# A nanobody against a DinB-like protein

A histidine on one of the target's helices marks this site, offering an imidazole ring that can donate or accept hydrogen bonds. Other histidines, tryptophans and charged loops lie nearby. The target is a DinB-like domain-containing protein from Brevibacillus panacihumi, and the binder is a nanobody.

Target sequence: MSKKSQIFVEQIALFHKEKGWYPPVLEVVQGLTAEQAKWKGEGQHSIWELLAHLTFWNERWLHRYRQESVENLESNEATFSVMTAEGEEEEAWRSLIERFDSVMNEWKRELNGCDDSKMDEPLPFDPSCTWWEALSCLTTHNTYHLGQMVTIRKQQGL

Starting nanobody: QVQLQESGGGLVQAGGSLRLSCAVSGSGFDDMIFDWYRQAPGKQRELVASLKFTGYAKYADSVKGRFTITRDNAKNTVYLQMNSLKPEDTAVYYCHAKVRKEPYSLDLDTYWGQGTQVTVSS

Modelled complex:
Amino acid sequence: MSKKSQIFVEQIALFHKEKGWYPPVLEVVQGLTAEQAKWKGEGQHSIWELLAHLTFWNERWLHRYRQESVENLESNEATFSVMTAEGEEEEAWRSLIERFDSVMNEWKRELNGCDDSKMDEPLPFDPSCTWWEALSCLTTHNTYHLGQMVTIRKQQGL
Amino acid sequence: QVQLQESGGGLVQAGGSLRLSCAVSGSGFDDMIFDWYRQAPGKQRELVASLKFTGYAKYADSVKGRFTITRDNAKNTVYLQMNSLKPEDTAVYYCHAKVRKEPYSLDLDTYWGQGTQVTVSS
């Protein structure tokens, strides 16, 4: 495993569930009800919306990493959407957390198993970009939104 | 709508120089990442040079040290300076731009120019 791959495994682990200098996603969402996860201030996204968005982008890039097709995205705002029937919200919330956990575990598995040269290889669909450059964008995007989630939890006194 | 238009191609003797220009119309030039590609007859299109917003440049091994990609934000123009040209540099050269699709999106919109012919005679 290259040093670049080790950096991204560590960044994903610290974002996902390993304790470091800030709380990881699984700590931030621990014990939240669907109602608490849906809470949001004026002009903000909720913790639920942010987790949906993060799960979407990490999963989409995981599919790209595996050279699998991805569907067209009509708008980025749709990636924050949480559409559930009344009475199903707690199940939907827990299902999202489980999906997030699965996607992040799959990412760690892929990066631990990759060839030493993989991080310096160009993307098949954009030869001007390497895998380490794409992952740098993904992991910095991850931490950007985790900071929002921590703030929203604090705003609720949790 | 973003449009890219290349110019500066033509016929040049081996060892000579050309400067390609890519004029960008529409909004968003400052937020774009630019590349130059080329396609020789019967070959696949290949990356020649890439310029990040920060000014960091990457080059194909076959042109490193001979080609330079730059940008002029005041003129909304990207350049490819091609020195010490060789017959194997003969190709159609394409300007390519990438820009973030939307805030917080990890997808890019891409745009291609129509290409400009460069022919290097021996």

All structures and effects on binding described here come from computation, not experiment. Numbering runs sequentially along each chain, without an antibody scheme, and every mutation is in the nanobody.

The histidine is the target's His141. Initially, the nanobody's CDR3 loop places Tyr104 by His53, His141, Tyr144 and His145, Leu106 against Trp57 and Trp61, and Asp107 opposite Arg60 and Arg64. Elsewhere, nanobody lysines pair with the target's Asp126 and Glu133.

## Asp35→Asn + Lys101→Ile + Asp107→Arg

This design is expected to reduce affinity sharply relative to the start. No reliable binding mode emerges. In the starting nanobody, Asp35 of CDR1 hydrogen-bonds to the target's Ser128, Lys101 of CDR3 grazes Leu73, and Asp107 forms salt bridges with Arg60 and Arg64. An arginine facing those arginines would plausibly be repelled, although the mutations cannot be judged separately.

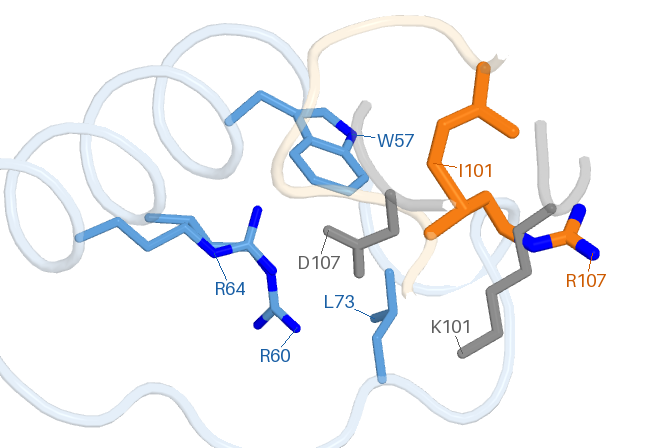
Asp107→Arg and Lys101→Ile, overlaid on the earlier pose near Trp57, Arg60, Arg64 and Leu73, with old side chains gray, new ones orange and target residues blue. Dashes in these pictures mark polar contacts in a single prediction; a bond that most other predictions lack is treated as absent in the text.

## Lys52→Gly + Lys98→Asn + Asp107→Tyr

These mutations are predicted to be strongly deleterious, and the complex cannot be modelled with confidence. Each removes a charge that has a partner on the target: Lys52 of CDR2 pairs with Glu133, Lys98 of CDR3 with Asp126, and Asp107 with the arginines. Losing so much charge complementarity at once may explain the result.

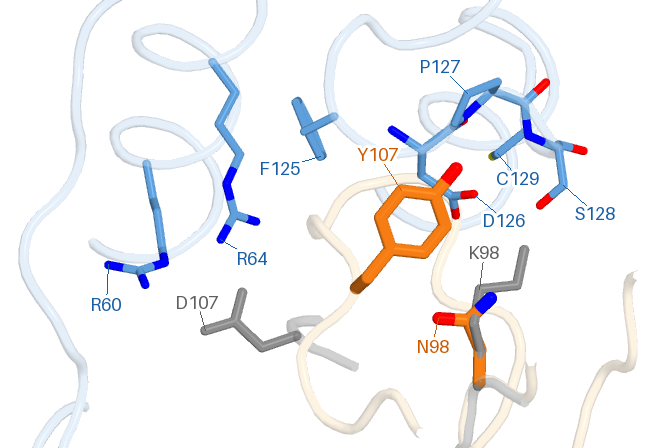
Asp107→Tyr and Lys98→Asn, overlaid on the earlier pose near the target's Arg60, Arg64, Asp126 and Ser128.

## Ser50→Asp + Lys58→Arg + Asp107→Leu

A large reduction in affinity is expected, with the nanobody's placement uncertain. Its Ser50, in CDR2, only brushes the target's Ser128, and aspartate would add negative charge beside an already acidic loop. Arginine keeps the charge with which Lys58, also in CDR2, pairs with Glu133, but alters its shape. Leucine cannot reproduce the salt bridges of Asp107.

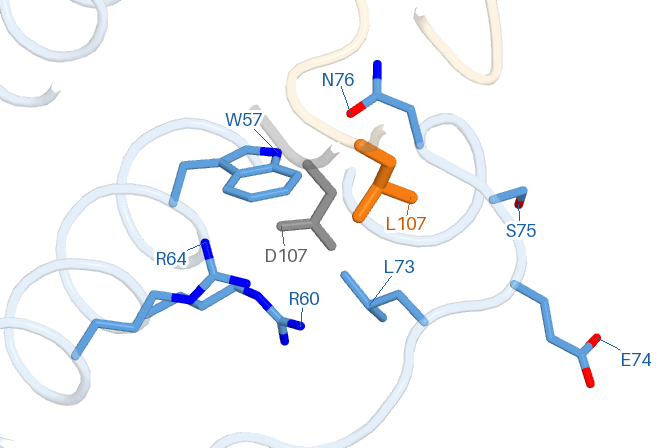
Asp107→Leu, with the target's Trp57, Arg60 and Arg64.

## Lys98→Tyr + Lys101→Glu + Leu106→Ile

The combination is predicted to be highly deleterious and yields no dependable pose. The nanobody's Leu106 normally nestles among the target's Trp57, Trp61, Leu138 and His141. Isoleucine is just as hydrophobic, but branches closer to the backbone and may fit less well. The design also reverses the charge at 101 and gives up Lys98, which engages Asp126 and Ser128.

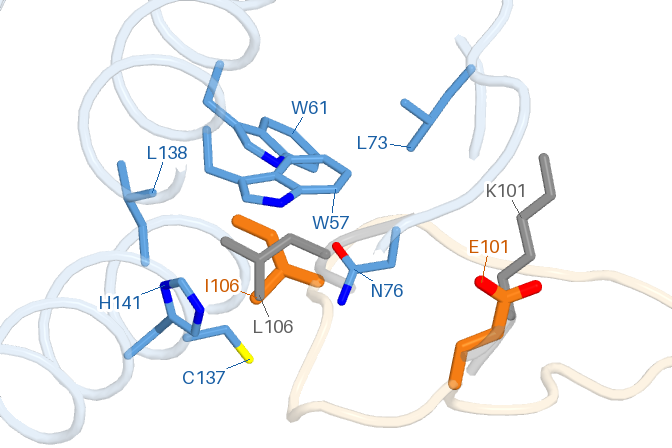
Leu106→Ile and Lys101→Glu, with the target's Trp57, Trp61, Leu73, Leu138 and His141.

## Pro103→Met + Tyr104→Glu + Asp107→Ser

Together these CDR3 mutations are predicted to be neutral. Met103 keeps the backbone hydrogen bond to the target's Asn76. Glu104 reproduces the tyrosine's backbone bonds to His53, Asn76 and His141, its hydrogen bond to Tyr144, and its packing against Tyr144 and His145. Ser107 still rests on Trp57 but loses the salt bridges, so these appear dispensable, unless another mutation compensates. The starting nanobody remains the best design so far.

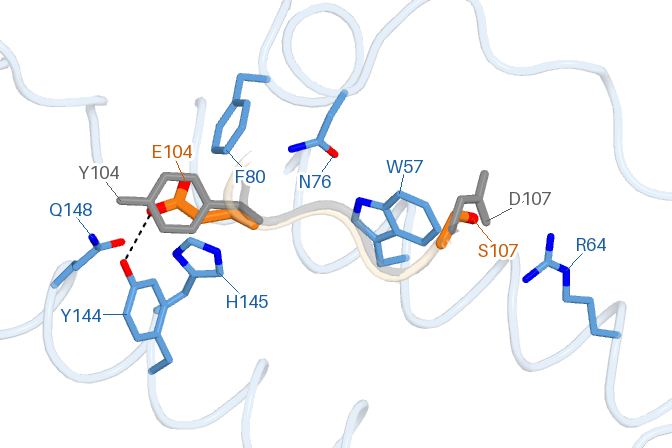
Tyr104→Glu and Asp107→Ser, with the target's Trp57, Arg64, Asn76, Tyr144 and His145.

## Lys58→Leu + Lys98→Asn + Tyr104→Met

Affinity is expected to fall steeply, and no credible complex is obtained. The nanobody gives up the lysines that meet the target's Glu133 and Asp126, while methionine lacks the tyrosine hydroxyl for bonding to Tyr144. Any of these losses could contribute.

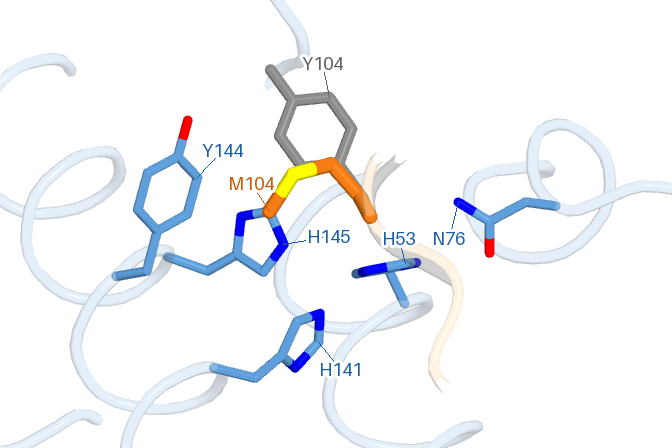
Tyr104→Met, with the target's His53, His141, Tyr144 and His145.

## Arg100→Pro + Pro103→Glu + Tyr104→Asp

This set of CDR3 mutations is expected to enhance affinity. Where the nanobody's Tyr104 meets the target's His53 and His141 through its backbone, Asp104 hydrogen-bonds to both, and to His145, through its side chain. A short carboxylate suits imidazole donors and may outweigh the lost Tyr144 contacts.

Glu103 retains the backbone bond to Asn76. Position 100 makes no lasting contact before or after, though proline could stiffen the loop. All three mutations are carried forward in what is now the best design so far.

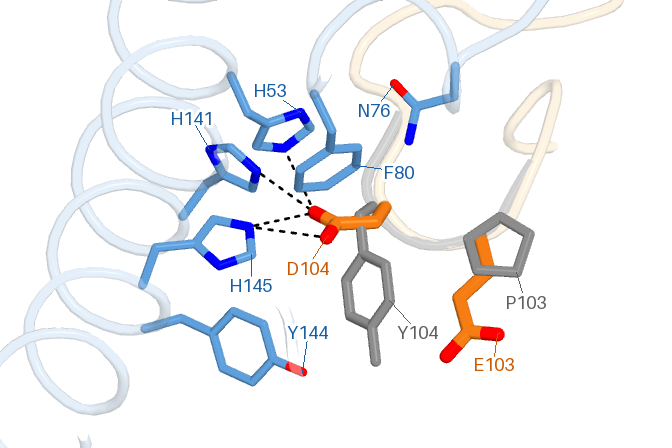
Tyr104→Asp and Pro103→Glu, with the target's His53, Asn76, His141 and His145.

## Asp35→Tyr + Lys52→Arg + Asp104→Leu

Against the Asp104 design, these mutations are predicted to be severely deleterious. Leu104 packs against the target's Tyr144 but abandons the histidine hydrogen bonds. Tyr35 replaces a hydrogen bond to Ser128 with packing. Arg52 scarcely reaches Glu133, and the nanobody's Lys58 loses its bonds to Glu133 and Ser128. Polar contacts thus erode in both regions of the interface.

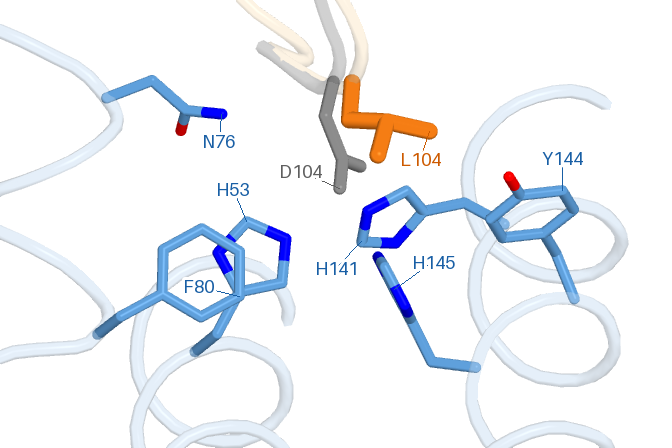
Asp104→Leu, with the target's His53, His141, Tyr144 and His145.

## Asp35→Gly + Lys52→Arg + Glu102→Tyr

The design is expected to reduce affinity. Gly35 loses touch with the target's Ser128, and Arg52 keeps the Glu133 salt bridge without the lysine's packing. In CDR3, Tyr102 spreads along the target loop from Leu73 to Asn76, bonding to the backbone of Glu74 instead of Asn76. Meanwhile the nanobody's Asp104 loses its bond to His53 and Ser105 leaves Asn76, suggesting that the wider contact comes with a less well seated loop.

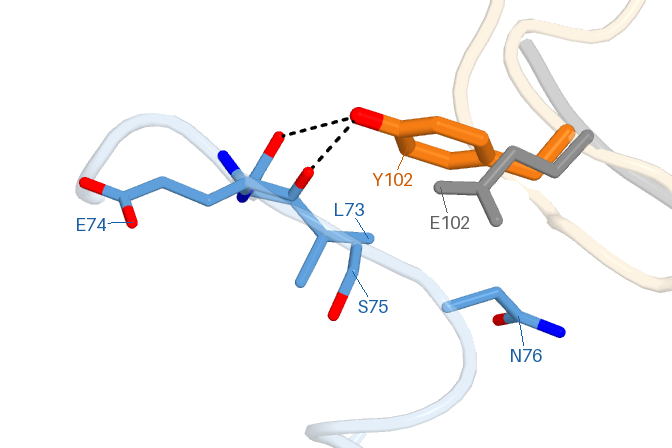
Glu102→Tyr, with the target's Leu73, Glu74, Ser75 and Asn76.

## Phe53→Trp + Asp104→Tyr + Leu106→Val

A major loss of affinity is predicted, with no trustworthy pose to inspect. The nanobody's Phe53, in CDR2, has no persistent target contact, and Tyr104, though it gives up the carboxylate, is accommodated in the starting complex. Suspicion therefore falls on Val106, which may be too short to fill the space by the target's tryptophans.

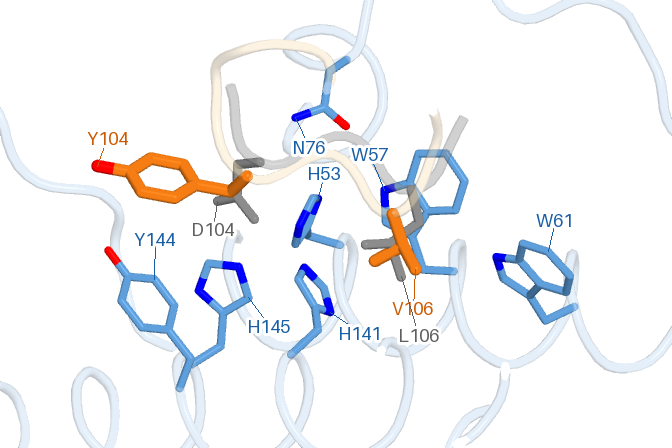
Asp104→Tyr and Leu106→Val, with the target's His53, Trp57, Trp61, His141 and His145.

## Glu103→Pro + Asp104→His + Leu106→Thr

These changes are expected to reduce affinity greatly. Pro103 and His104 lose the backbone bonds to the target's Asn76, and His104 makes none of the aspartate's histidine bonds. The smaller, polar Thr106 touches Trp61 and hydrogen-bonds to Arg64, but forfeits Trp57, Leu138 and His141. Contacts from the nanobody's Glu102 and Ser105 to Asn76 are also lost, as though CDR3 has slipped from its seat.

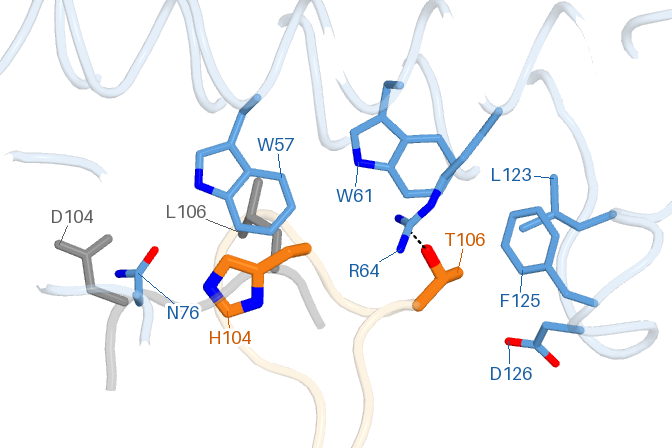
Asp104→His and Leu106→Thr, with the earlier binder overlaid on the new pose near the target's Trp57, Trp61, Arg64 and Asn76.

## Phe53→Leu + Glu103→Pro + Asp109→Asn

The predicted effect is neutral. Nanobody positions 53 and 109 (the latter in CDR3) make no sustained target contact in either form, and framework Leu47 gains some packing on the target's Pro127. Pro103 keeps the backbone bond to Asn76, which suggests that the glutamate side chain contributes little. The best design so far is unchanged.

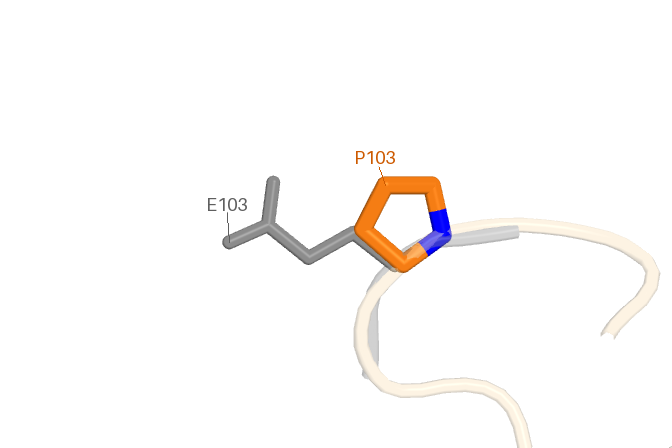
Glu103→Pro, with no target residue near enough to be drawn.

## Phe53→Leu + Asp104→Glu + Leu106→Phe

This combination is predicted to be strongly deleterious. Leu53 again stays clear of the target. Glu104, one methylene longer than aspartate, bonds to the target's Tyr144 instead of the histidines. Phe106 keeps the leucine's packing partners and adds Cys137, but loses the backbone bond to Trp61. Since glutamate is tolerated in place of Tyr104 when Leu106 is present, the bulkier ring may share responsibility.

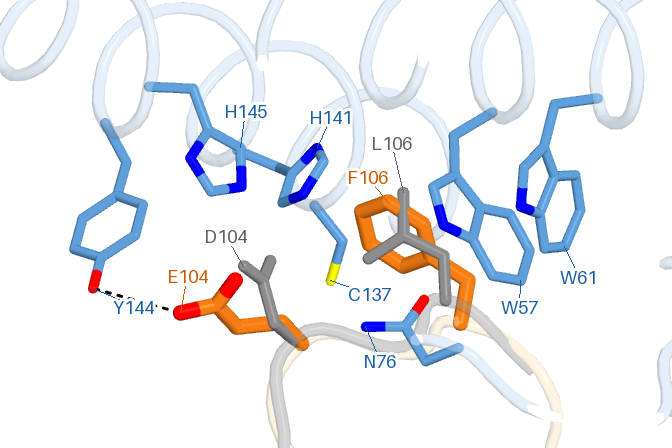
Leu106→Phe and Asp104→Glu, with the target's Trp57, Trp61, Cys137, His141 and Tyr144.

## Asp35→Gln + Asp104→Leu + Ser105→Val

Much lower affinity is expected. Leu104 packs against the target's Tyr144 and His145, Val105 adds Trp57 to the serine's contact with Asn76, and Gln35 leans on Ser128. The added packing apparently cannot repay the hydrogen bonds lost from the two aspartates, even with the like charge near Asp126 removed.

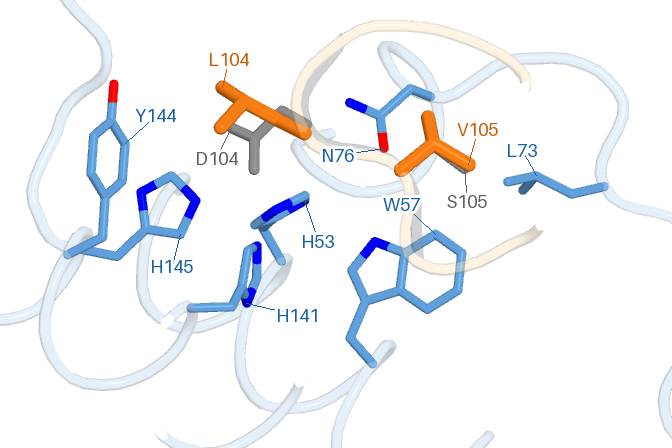
Asp104→Leu and Ser105→Val, with the target's His53, Trp57, Asn76, Tyr144 and His145.

## Asp30→Arg + Ile33→Ala + Ser50→Thr

These mutations are predicted to be beneficial and are kept. With its extra methyl group, the nanobody's Thr50 packs against the target's Ser128, which serine only skims. CDR1 positions 30 and 33 make no regular contact before or after, and the salt bridge from Lys98 to Asp126 disappears. Threonine may help, but the contacts do not fully explain the gain.

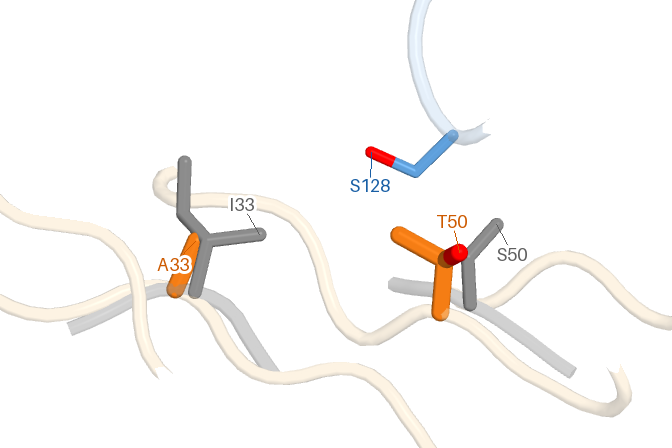
Ser50→Thr and Ile33→Ala, with the target's Ser128.

## What the target wants from a binder

The best design overall carries Asp30→Arg + Ile33→Ala + Ser50→Thr + Arg100→Pro + Pro103→Glu + Tyr104→Asp. It is expected to have much higher affinity than the start, and its interface is confidently modelled.

Final nanobody: QVQLQESGGGLVQAGGSLRLSCAVSGSGFRDMAFDWYRQAPGKQRELVATLKFTGYAKYADSVKGRFTITRDNAKNTVYLQMNSLKPEDTAVYYCHAKVPKEEDSLDLDTYWGQGTQVTVSS

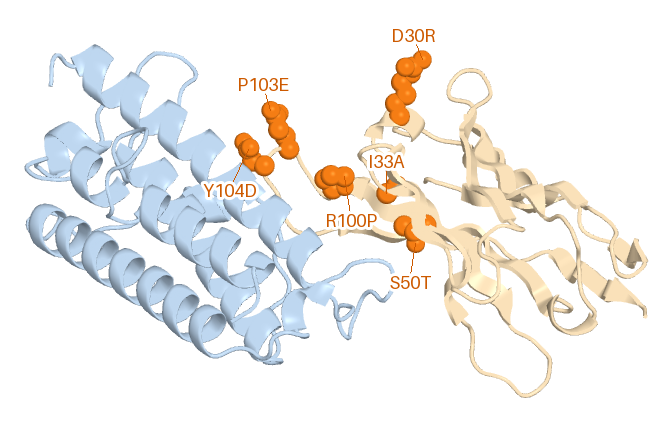
The final complex, with the target pale blue, the nanobody pale orange and the side chains that differ from the start as orange spheres.

Because mutations come in groups, the preferences are inferences. In CDR3, the predictions favor a short acid at 104, which in the final model bonds to the target's His145 through its side chain and to His53 and Asn76 through its backbone. They favor leucine at 106, among Trp57, Trp61, Leu138 and His141, with Glu102 and Ser105 lying against Asn76. Position 103 bonds through its backbone and accepts varied side chains. At 107, aspartate complements Arg60 and Arg64, though serine appears tolerable.

Around the target's Ser128 and Glu133, the predictions favor nanobody lysines at 52, 58 and 98, threonine at 50 and aspartate at 35, despite its proximity to Asp126. Framework Tyr37 and Leu47 supply packing on Pro127 and Ser128.

They disfavor designs that resize or rebranch Leu106, put large residues at 107, remove the interface lysines, or trade the polar contacts of positions 35 and 104 for packing alone.